Biochemist: The surface in question belongs to the protein component of bacterial ribonuclease P, the enzyme that trims precursor tRNAs. The nanobody covers a mostly helical patch of it, rich in acidic side chains with one exposed phenylalanine. Residues are numbered straight along each chain, not by an antibody scheme.

Target sequence: MPVLQTRKEFLRVQGHGRKFRGKHLLLLIANGPNRIGLTVSRKVGNAVIRNRVRRRLREILRTHPDLLCSGYDHVVVALPSAAGAEYFTMTEELTCLLERARDWVSHKRSSSD
Starting nanobody: QVQLVESGGGLVQAGDSLRLSCAASGRTSSIYTMGWFRQALGKEREFVAVINWSGGSTYYTDSVKGRFTISRDNAKNTVYLQMNSLKPEDTAVYYCARLIRLGPSYDPENLRPLYWGQGTQVTVSS

The two are predicted to dock like this:
Amino acid sequence: MPVLQTRKEFLRVQGHGRKFRGKHLLLLIANGPNRIGLTVSRKVGNAVIRNRVRRRLREILRTHPDLLCSGYDHVVVALPSAAGAEYFTMTEELTCLLERARDWVSHKRSSSD
Amino acid sequence: QVQLVESGGGLVQAGDSLRLSCAASGRTSSIYTMGWFRQALGKEREFVAVINWSGGSTYYTDSVKGRFTISRDNAKNTVYLQMNSLKPEDTAVYYCARLIRLGPSYDPENLRPLYWGQGTQVTVSS
Repeated sequence: MPVLQTRKEFLRVQGHGRKFRGKHLLLLIANGPNRIGLTVSRKVGNAVIRNRVRRRLREILRTHPDLLCSGYDHVVVALPSAAGAEYFTMTEELTCLLERARDWVSHKRSSSD
Repeated sequence: QVQLVESGGGLVQAGDSLRLSCAASGRTSSIYTMGWFRQALGKEREFVAVINWSGGSTYYTDSVKGRFTISRDNAKNTVYLQMNSLKPEDTAVYYCARLIRLGPSYDPENLRPLYWGQGTQVTVSS
């Protein structure tokens, strides 16, 4: 799974990308070569908690490759409330955001935005 | 608080068609992965069909392939099961469910029910 590596790459997706907001997660997508970026807010918790959240998000993305938008880079941001979210809650929300993004991409041709 | 309400069941003859509906109500903005299960008297509840949010991916148990079609109307928060060429062995209580996918495909082994409807009876006489 190709990954975003630099701060510049993350900022370009965040600055030019389309946002899909949930309670615990923010998804941003922008045209690009199918790279994935994960950002876990420091407010989520200590390094152990943040790494657990990051691992959960990677597993969800790895197990749902069909939900990713071809031709787009994706950034998933874990918001502070993600610290208390259960695995199934995170899975439901992230897959919902990915499906909303896919719907937006599929209808982009009929929309001027 | 999400409620799933099935409708459209009834008594029909073998070879007939029937369409089930599953309407979601309550404080939901979106119904993700949805499916149909059925339970015949004295048997375990079994998977019938699943559809993803957009309707682009579906999966069916082998015994209903080619006869049943799952579909959805997201404007109405409703999922449908069109059942054609009904057989006596299709007799069961049919449950709609909100599902979560935890694996790489829509095979039933990767699906976990989160919510169930109350069920609707389908009886197919010979």

What does the starting interface look like, and how far can it be trusted?

Structural biologist: Both the structures and the effects on binding come from computation; nothing here is measured in a laboratory. In the model, CDR3 does most of the work. The binder's I100 and L102 rest on the target's F88 and T91, with I100 also touching E92, and R112 lies on F88 too. R98 forms a salt bridge with E92. R101 reaches D66 through another salt bridge, its side chain hydrogen-bonds to the backbone of T63, and its own backbone hydrogen-bonds to H64. From CDR1, Y32 sits against E92. From CDR2, W53 lies over E99 and D103, with a backbone hydrogen bond to E99.

Biochemist: Step 1 is Y32V, in CDR1. What does a small aliphatic side chain do there?

Structural biologist: Y32V is disfavored by the calculation, so the parent sequence stays as it is. Y32 rests on the target's E92, whereas the model cannot place V32 reliably. Valine is smaller and lacks the aromatic ring, so losing that contact probably accounts for some of the drop.

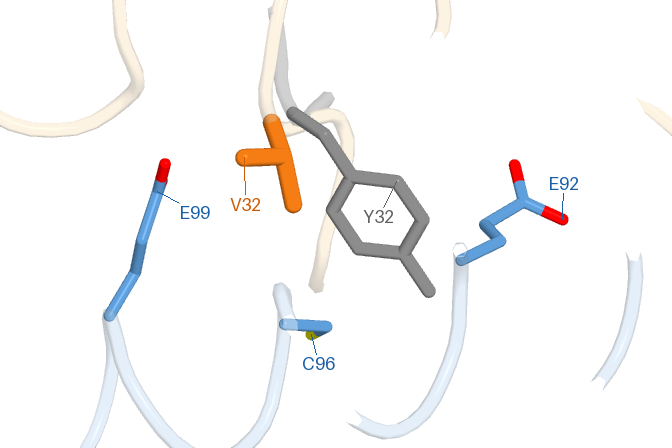
Y32V beside the target's E92, C96 and E99, with the old side chain gray, the new one orange and the target blue, the variant laid onto the earlier design's pose. Each close-up shows one of several predicted models, with close polar atoms joined by dashes; the text counts only contacts that most of the models share.

Biochemist: Step 2 combines Y32R in CDR1 with Y106W in CDR3. Where does the pair land?

Structural biologist: Level with the parent sequence by the score, so neither mutation is carried forward. Y32 touches E92, and Y106 makes only light contact with D66 and E99. Neither R32 nor W106 gets a dependable position. Arginine could in principle be attracted to acidic E92, but the mutations come together, and one may be masking the other.

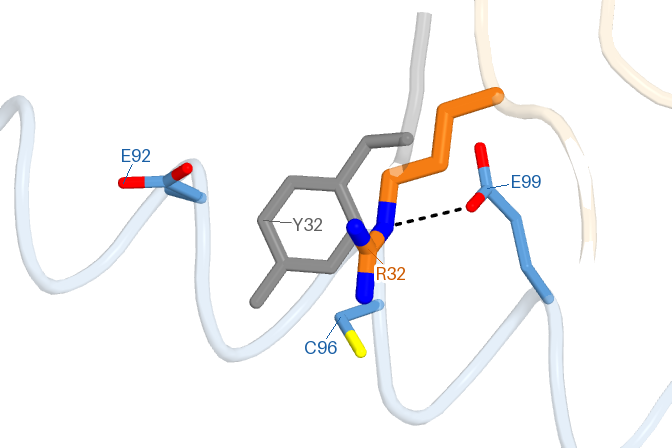
Y32R from the paired step, shown with the target's E92, C96 and E99.

Biochemist: Step 3 is another pair: T33R in CDR1 and L114N in CDR3.

Structural biologist: The pair is inferior by the score, and the parent sequence is unchanged. The originals contribute little: T33 grazes E99 and L114 grazes E92. Both replacements are poorly resolved in the model, so the contacts don't explain the drop or divide the blame.

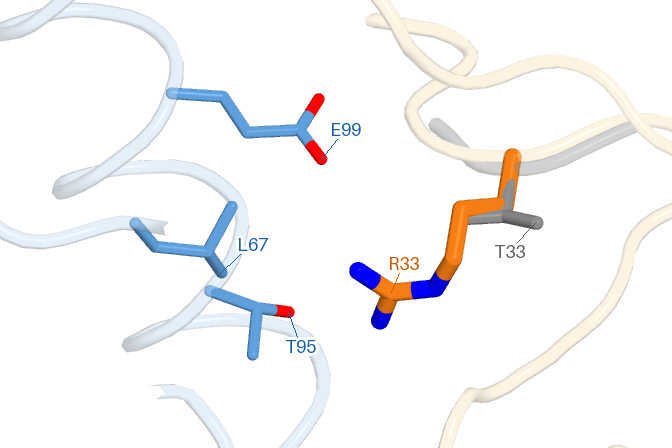
T33R near the target's L67, T95 and E99, the variant laid onto the earlier design's pose.

Biochemist: Step 4 puts I31A in CDR1 together with R112K in CDR3. Does trimming one side chain and swapping one basic residue for another matter?

Structural biologist: This pair is favored by the calculation and becomes the new parent sequence. I31 has no lasting contact with the target, while A31 lightly meets C96 and E99. K112 stays on F88, just as R112 did. A smaller residue 31 may fit more easily beside that helix, but the score cannot say which mutation helps.

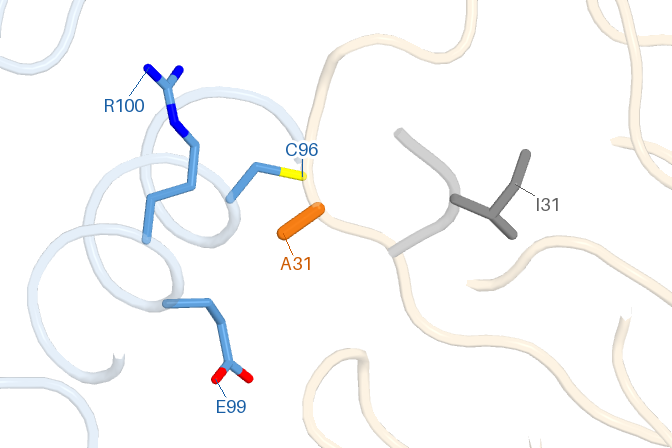
I31A beside the target's C96, E99 and R100, the old binder laid onto the new pose.

Biochemist: Step 5 takes L114N on its own, now in the A31 and K112 background.

Structural biologist: Alone, L114N is still inferior by the score, and the parent sequence holds. L114 only brushes E92, and N114 has no trustworthy placement. Asparagine is polar where leucine is greasy, which may suit a spot near F88 less well. The result also suggests that L114N contributes to the drop in step 3, though T33R remains untested alone.

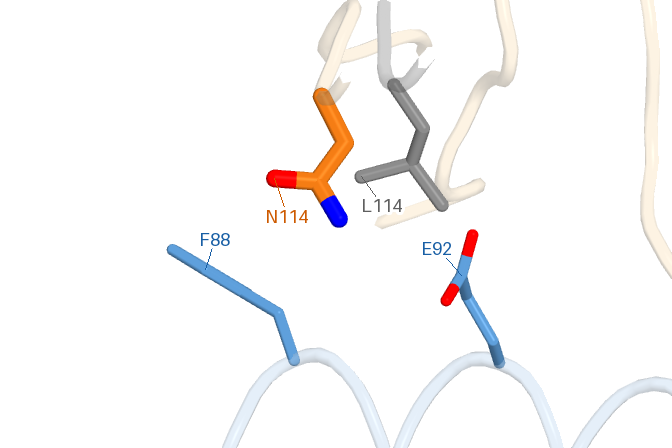
L114N with the target's F88 and E92.

Biochemist: Step 6 pairs A31R in CDR1 with Y106N in CDR3. Arginine would sit among acidic residues there.

Structural biologist: Even so, the pair is strongly disfavored by the calculation, and A31 and Y106 remain. In this parent, A31 lightly touches C96 and E99, and Y106 hydrogen-bonds to E99. Neither new side chain is placed with confidence. The lost hydrogen bond is a plausible part of the cost, but the two mutations cannot be separated.

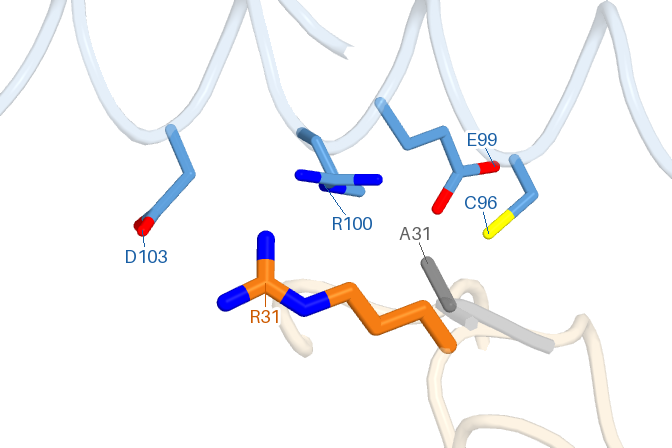
A31R near the target's C96, E99, R100 and D103.

Biochemist: Step 7 is I100V, in the middle of CDR3. It removes a single methylene group.

Structural biologist: I100V is superior by the score, and V100 enters the parent sequence. I100 rests on F88, T91 and E92; V100 keeps T91 and E92 but lets go of F88. A contact is lost while the score improves, so the contact list doesn't explain the gain. Valine does at least preserve the greasy character of the position.

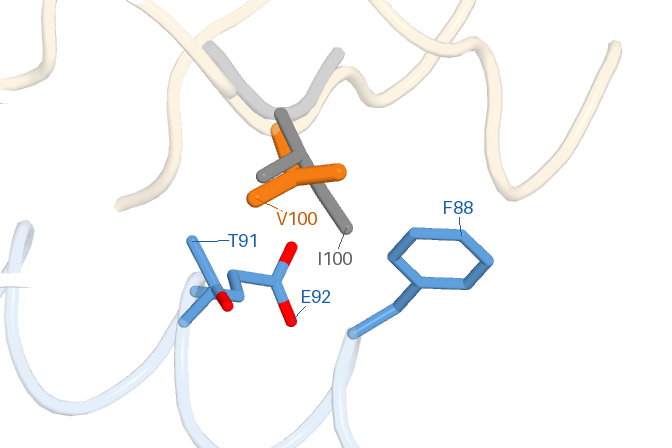
I100V against the target's F88, T91 and E92.

Biochemist: Step 8 is G103I, further along CDR3. Can a bulky side chain find a place near H64?

Structural biologist: G103I is strongly disfavored by the calculation, and the parent sequence keeps its glycine. G103 lightly meets T63 and H64, and the model gives I103 no reliable position. Glycine has no side chain, so the likeliest problem is the added bulk.

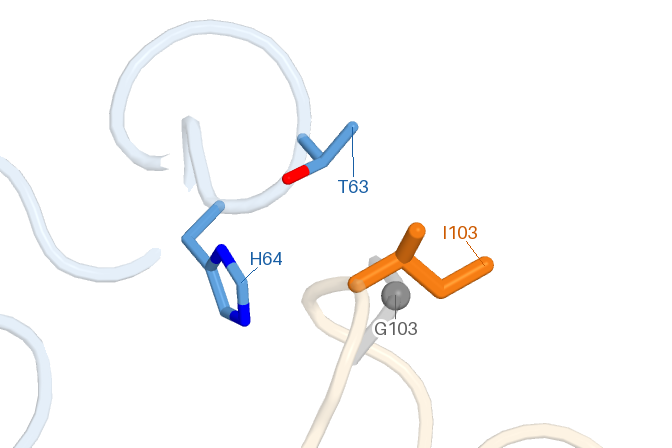
G103I near the target's T63 and H64, the variant laid onto the earlier design's pose.

Biochemist: Step 9 returns to CDR1 with Y32K, a basic residue near E92.

Structural biologist: By the score, Y32K is far inferior, so Y32 stays. The tyrosine's contact with E92 disappears, and K32 is not placed with confidence. Opposite charge alone evidently doesn't rescue the position. Losing the aromatic contact may matter here, as it may for Y32V, though the contacts don't show why the drop is so large.

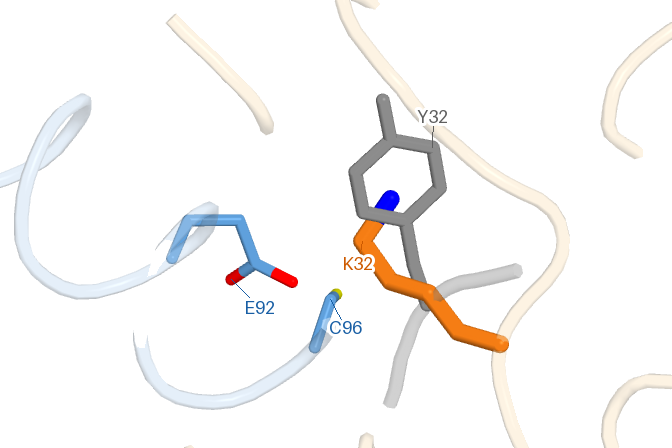
Y32K beside the target's E92 and C96.

Biochemist: Step 10 is G103T, a smaller and more polar addition than isoleucine.

Structural biologist: It is also strongly disfavored by the calculation, and G103 is retained. T103 still lightly meets T63 and H64, so the local contacts survive. The losses are elsewhere: L102 comes off T91, and Y106 gives up its hydrogen bond to E99. Even a modest side chain may be enough to disturb how the rest of CDR3 settles.

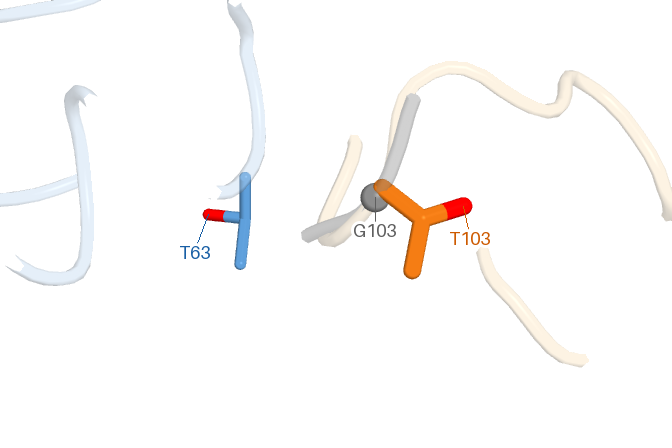
G103T next to the target's T63.

Biochemist: Step 11 is L114A, near the end of CDR3. This keeps the position nonpolar but makes it much smaller.

Structural biologist: L114A is far superior by the score, and A114 joins the parent sequence. L114 only skims F88 and E92, whereas A114 settles against F88. V100 regains F88 as well, and S30 in CDR1 now meets C96. In exchange, W53 leaves R100 and D103. A small nonpolar residue may allow a closer fit around F88.

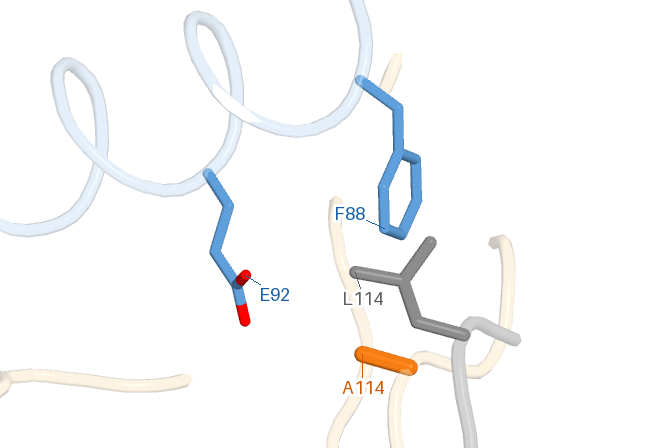
L114A with the target's F88 and E92.

Biochemist: Step 12 is V100I, which restores the original residue at 100 in this new background.

Structural biologist: V100I is strongly disfavored by the calculation, so V100 stays. I100 holds T91 and E92 but not F88, and A114 also loses F88. W53 recovers D103, which evidently doesn't compensate. The larger side chain may crowd the arrangement around F88.

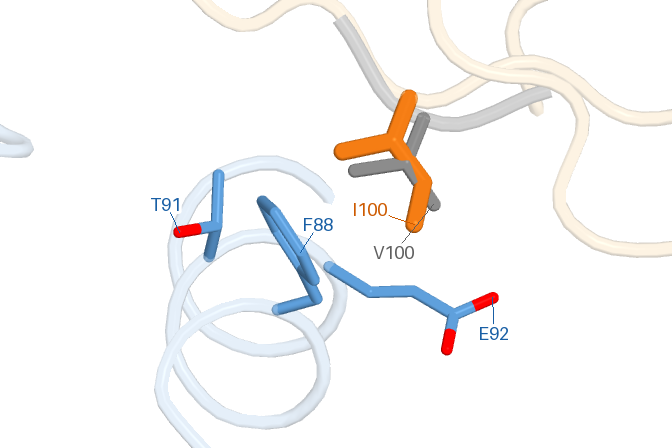
V100I in the single-mutation step, with the target's F88, T91 and E92.

Biochemist: Step 13 is R101Y, in CDR3. It exchanges a positive charge for an aromatic ring.

Structural biologist: R101Y is far inferior by the score, and the parent sequence keeps R101. The arginine forms a salt bridge with D66, and its backbone hydrogen-bonds to H64. Y101 has no dependable pose, and neither interaction remains. Tyrosine cannot supply the positive charge that D66 attracts, which probably explains part of the fall.

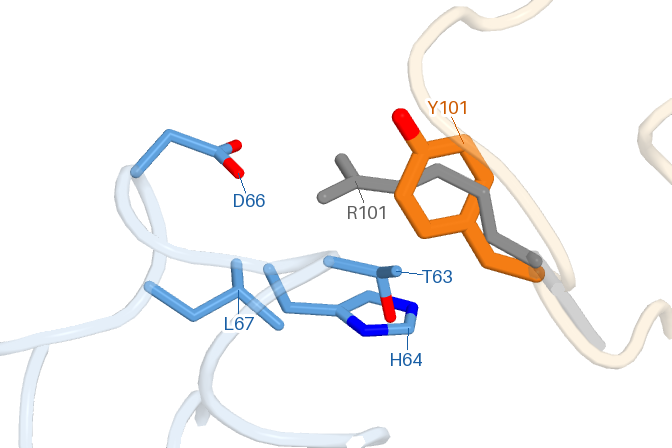
R101Y near the target's T63, H64, D66 and L67, the variant laid onto the earlier design's pose.

Biochemist: Step 14 combines G56R in CDR2 with V100I in CDR3. Might a new charge on the CDR2 side change the picture?

Structural biologist: The combination is strongly disfavored by the calculation, and both mutations are dropped. G56 has no lasting contact, while R56 forms a salt bridge with D103. I100 this time keeps F88, T91 and E92, and W53 gains R100 and D103. Yet S30 leaves C96 and A114 leaves F88. V100I alone is also strongly disfavored, so it may drive much of this result; the effect of G56R by itself is unknown.

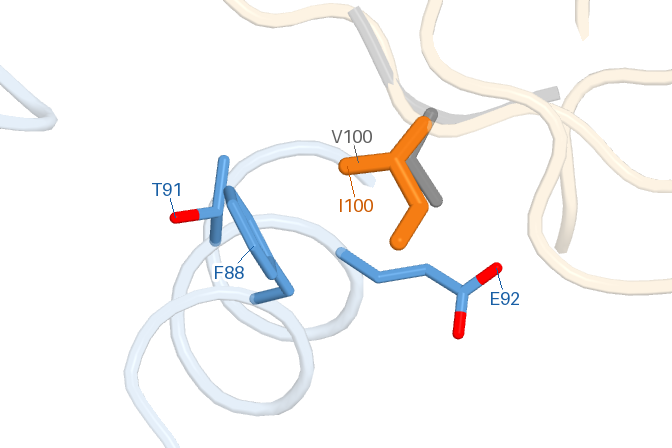
V100I from the paired step, with the target's F88, T91 and E92.

Biochemist: Step 15 is R101K. Here the positive charge is kept.

Structural biologist: Keeping the charge isn't enough: R101K is far inferior by the score, and R101 remains. K101 retains the salt bridge with D66 and the backbone hydrogen bond to H64, and also rests against H64. However, S30 loses C96 and L102 loses T91. Lysine and arginine differ in shape, which may unsettle the neighboring contacts, but the contacts give no full account of so large a drop.

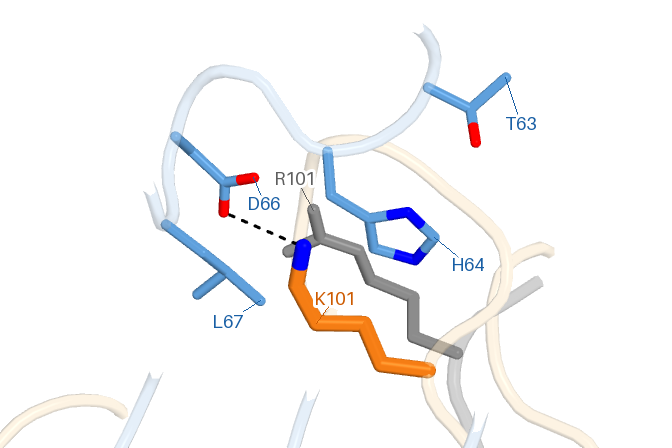
R101K with the target's T63, H64, D66 and L67.

Biochemist: Step 16 is K112N, in CDR3, replacing a long basic side chain with a short neutral one.

Structural biologist: K112N is disfavored by the calculation, and K112 stays. N112 still lies on F88, but S30 loses its contact with C96. Asparagine is shorter and uncharged, so it may cover F88 less fully.

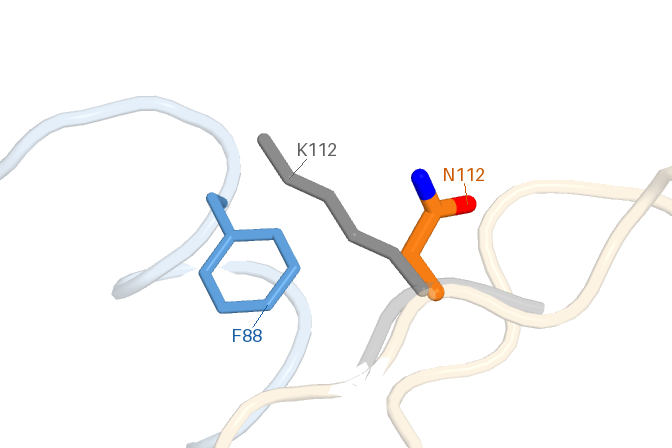
K112N beside the target's F88.

Biochemist: That completes the steps. Which sequence stands as the overall best?

Structural biologist: The parent sequence after L114A, which carries I31A, R112K, I100V and L114A. It is far superior to the starting design by the score, and its modelled interface is confident, though real binding remains untested.

Best nanobody: QVQLVESGGGLVQAGDSLRLSCAASGRTSSAYTMGWFRQALGKEREFVAVINWSGGSTYYTDSVKGRFTISRDNAKNTVYLQMNSLKPEDTAVYYCARLVRLGPSYDPENLKPAYWGQGTQVTVSS

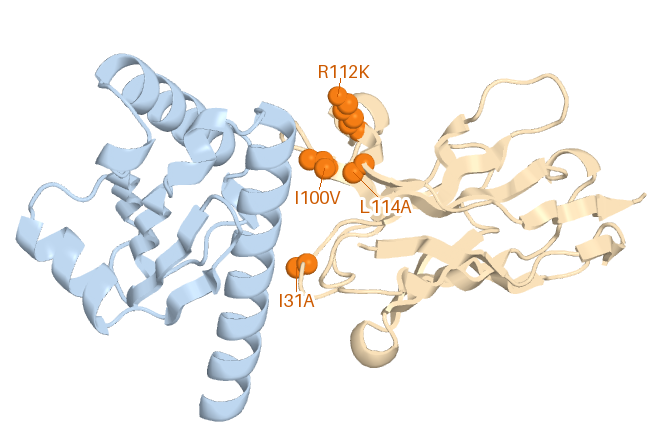
The whole final complex, with the target pale blue, the binder pale orange and the side chains that differ from the start as orange spheres.

Biochemist: What, then, does this target want from a binder?

Structural biologist: The predictions favor a compact, nonpolar CDR3 surface around F88 and T91. Valine is preferred to isoleucine at 100, and alanine to leucine at 114, where asparagine is disfavored. L102 adds contacts with F88 and T91 but is never varied. At 112, lysine is preferred to asparagine; its merit relative to arginine is unclear because that change comes with I31A.

Biochemist: And the charged and CDR1 positions?

Structural biologist: The predictions favor arginine at 101, facing D66 and H64; even lysine, which keeps the salt bridge, is strongly disfavored. R98 pairs with E92 throughout but is untested. G103 is best left bare, since both threonine and isoleucine score far worse. At 32, tyrosine is preferred to valine and lysine, while arginine is unresolved because it is tried only alongside Y106W. Small A31 sits well against E99 in the final model, though its own contribution is not isolated. The broader caution is that adding positive charge near this acidic patch doesn't reliably help: a new salt bridge can appear while the predicted binding gets worse.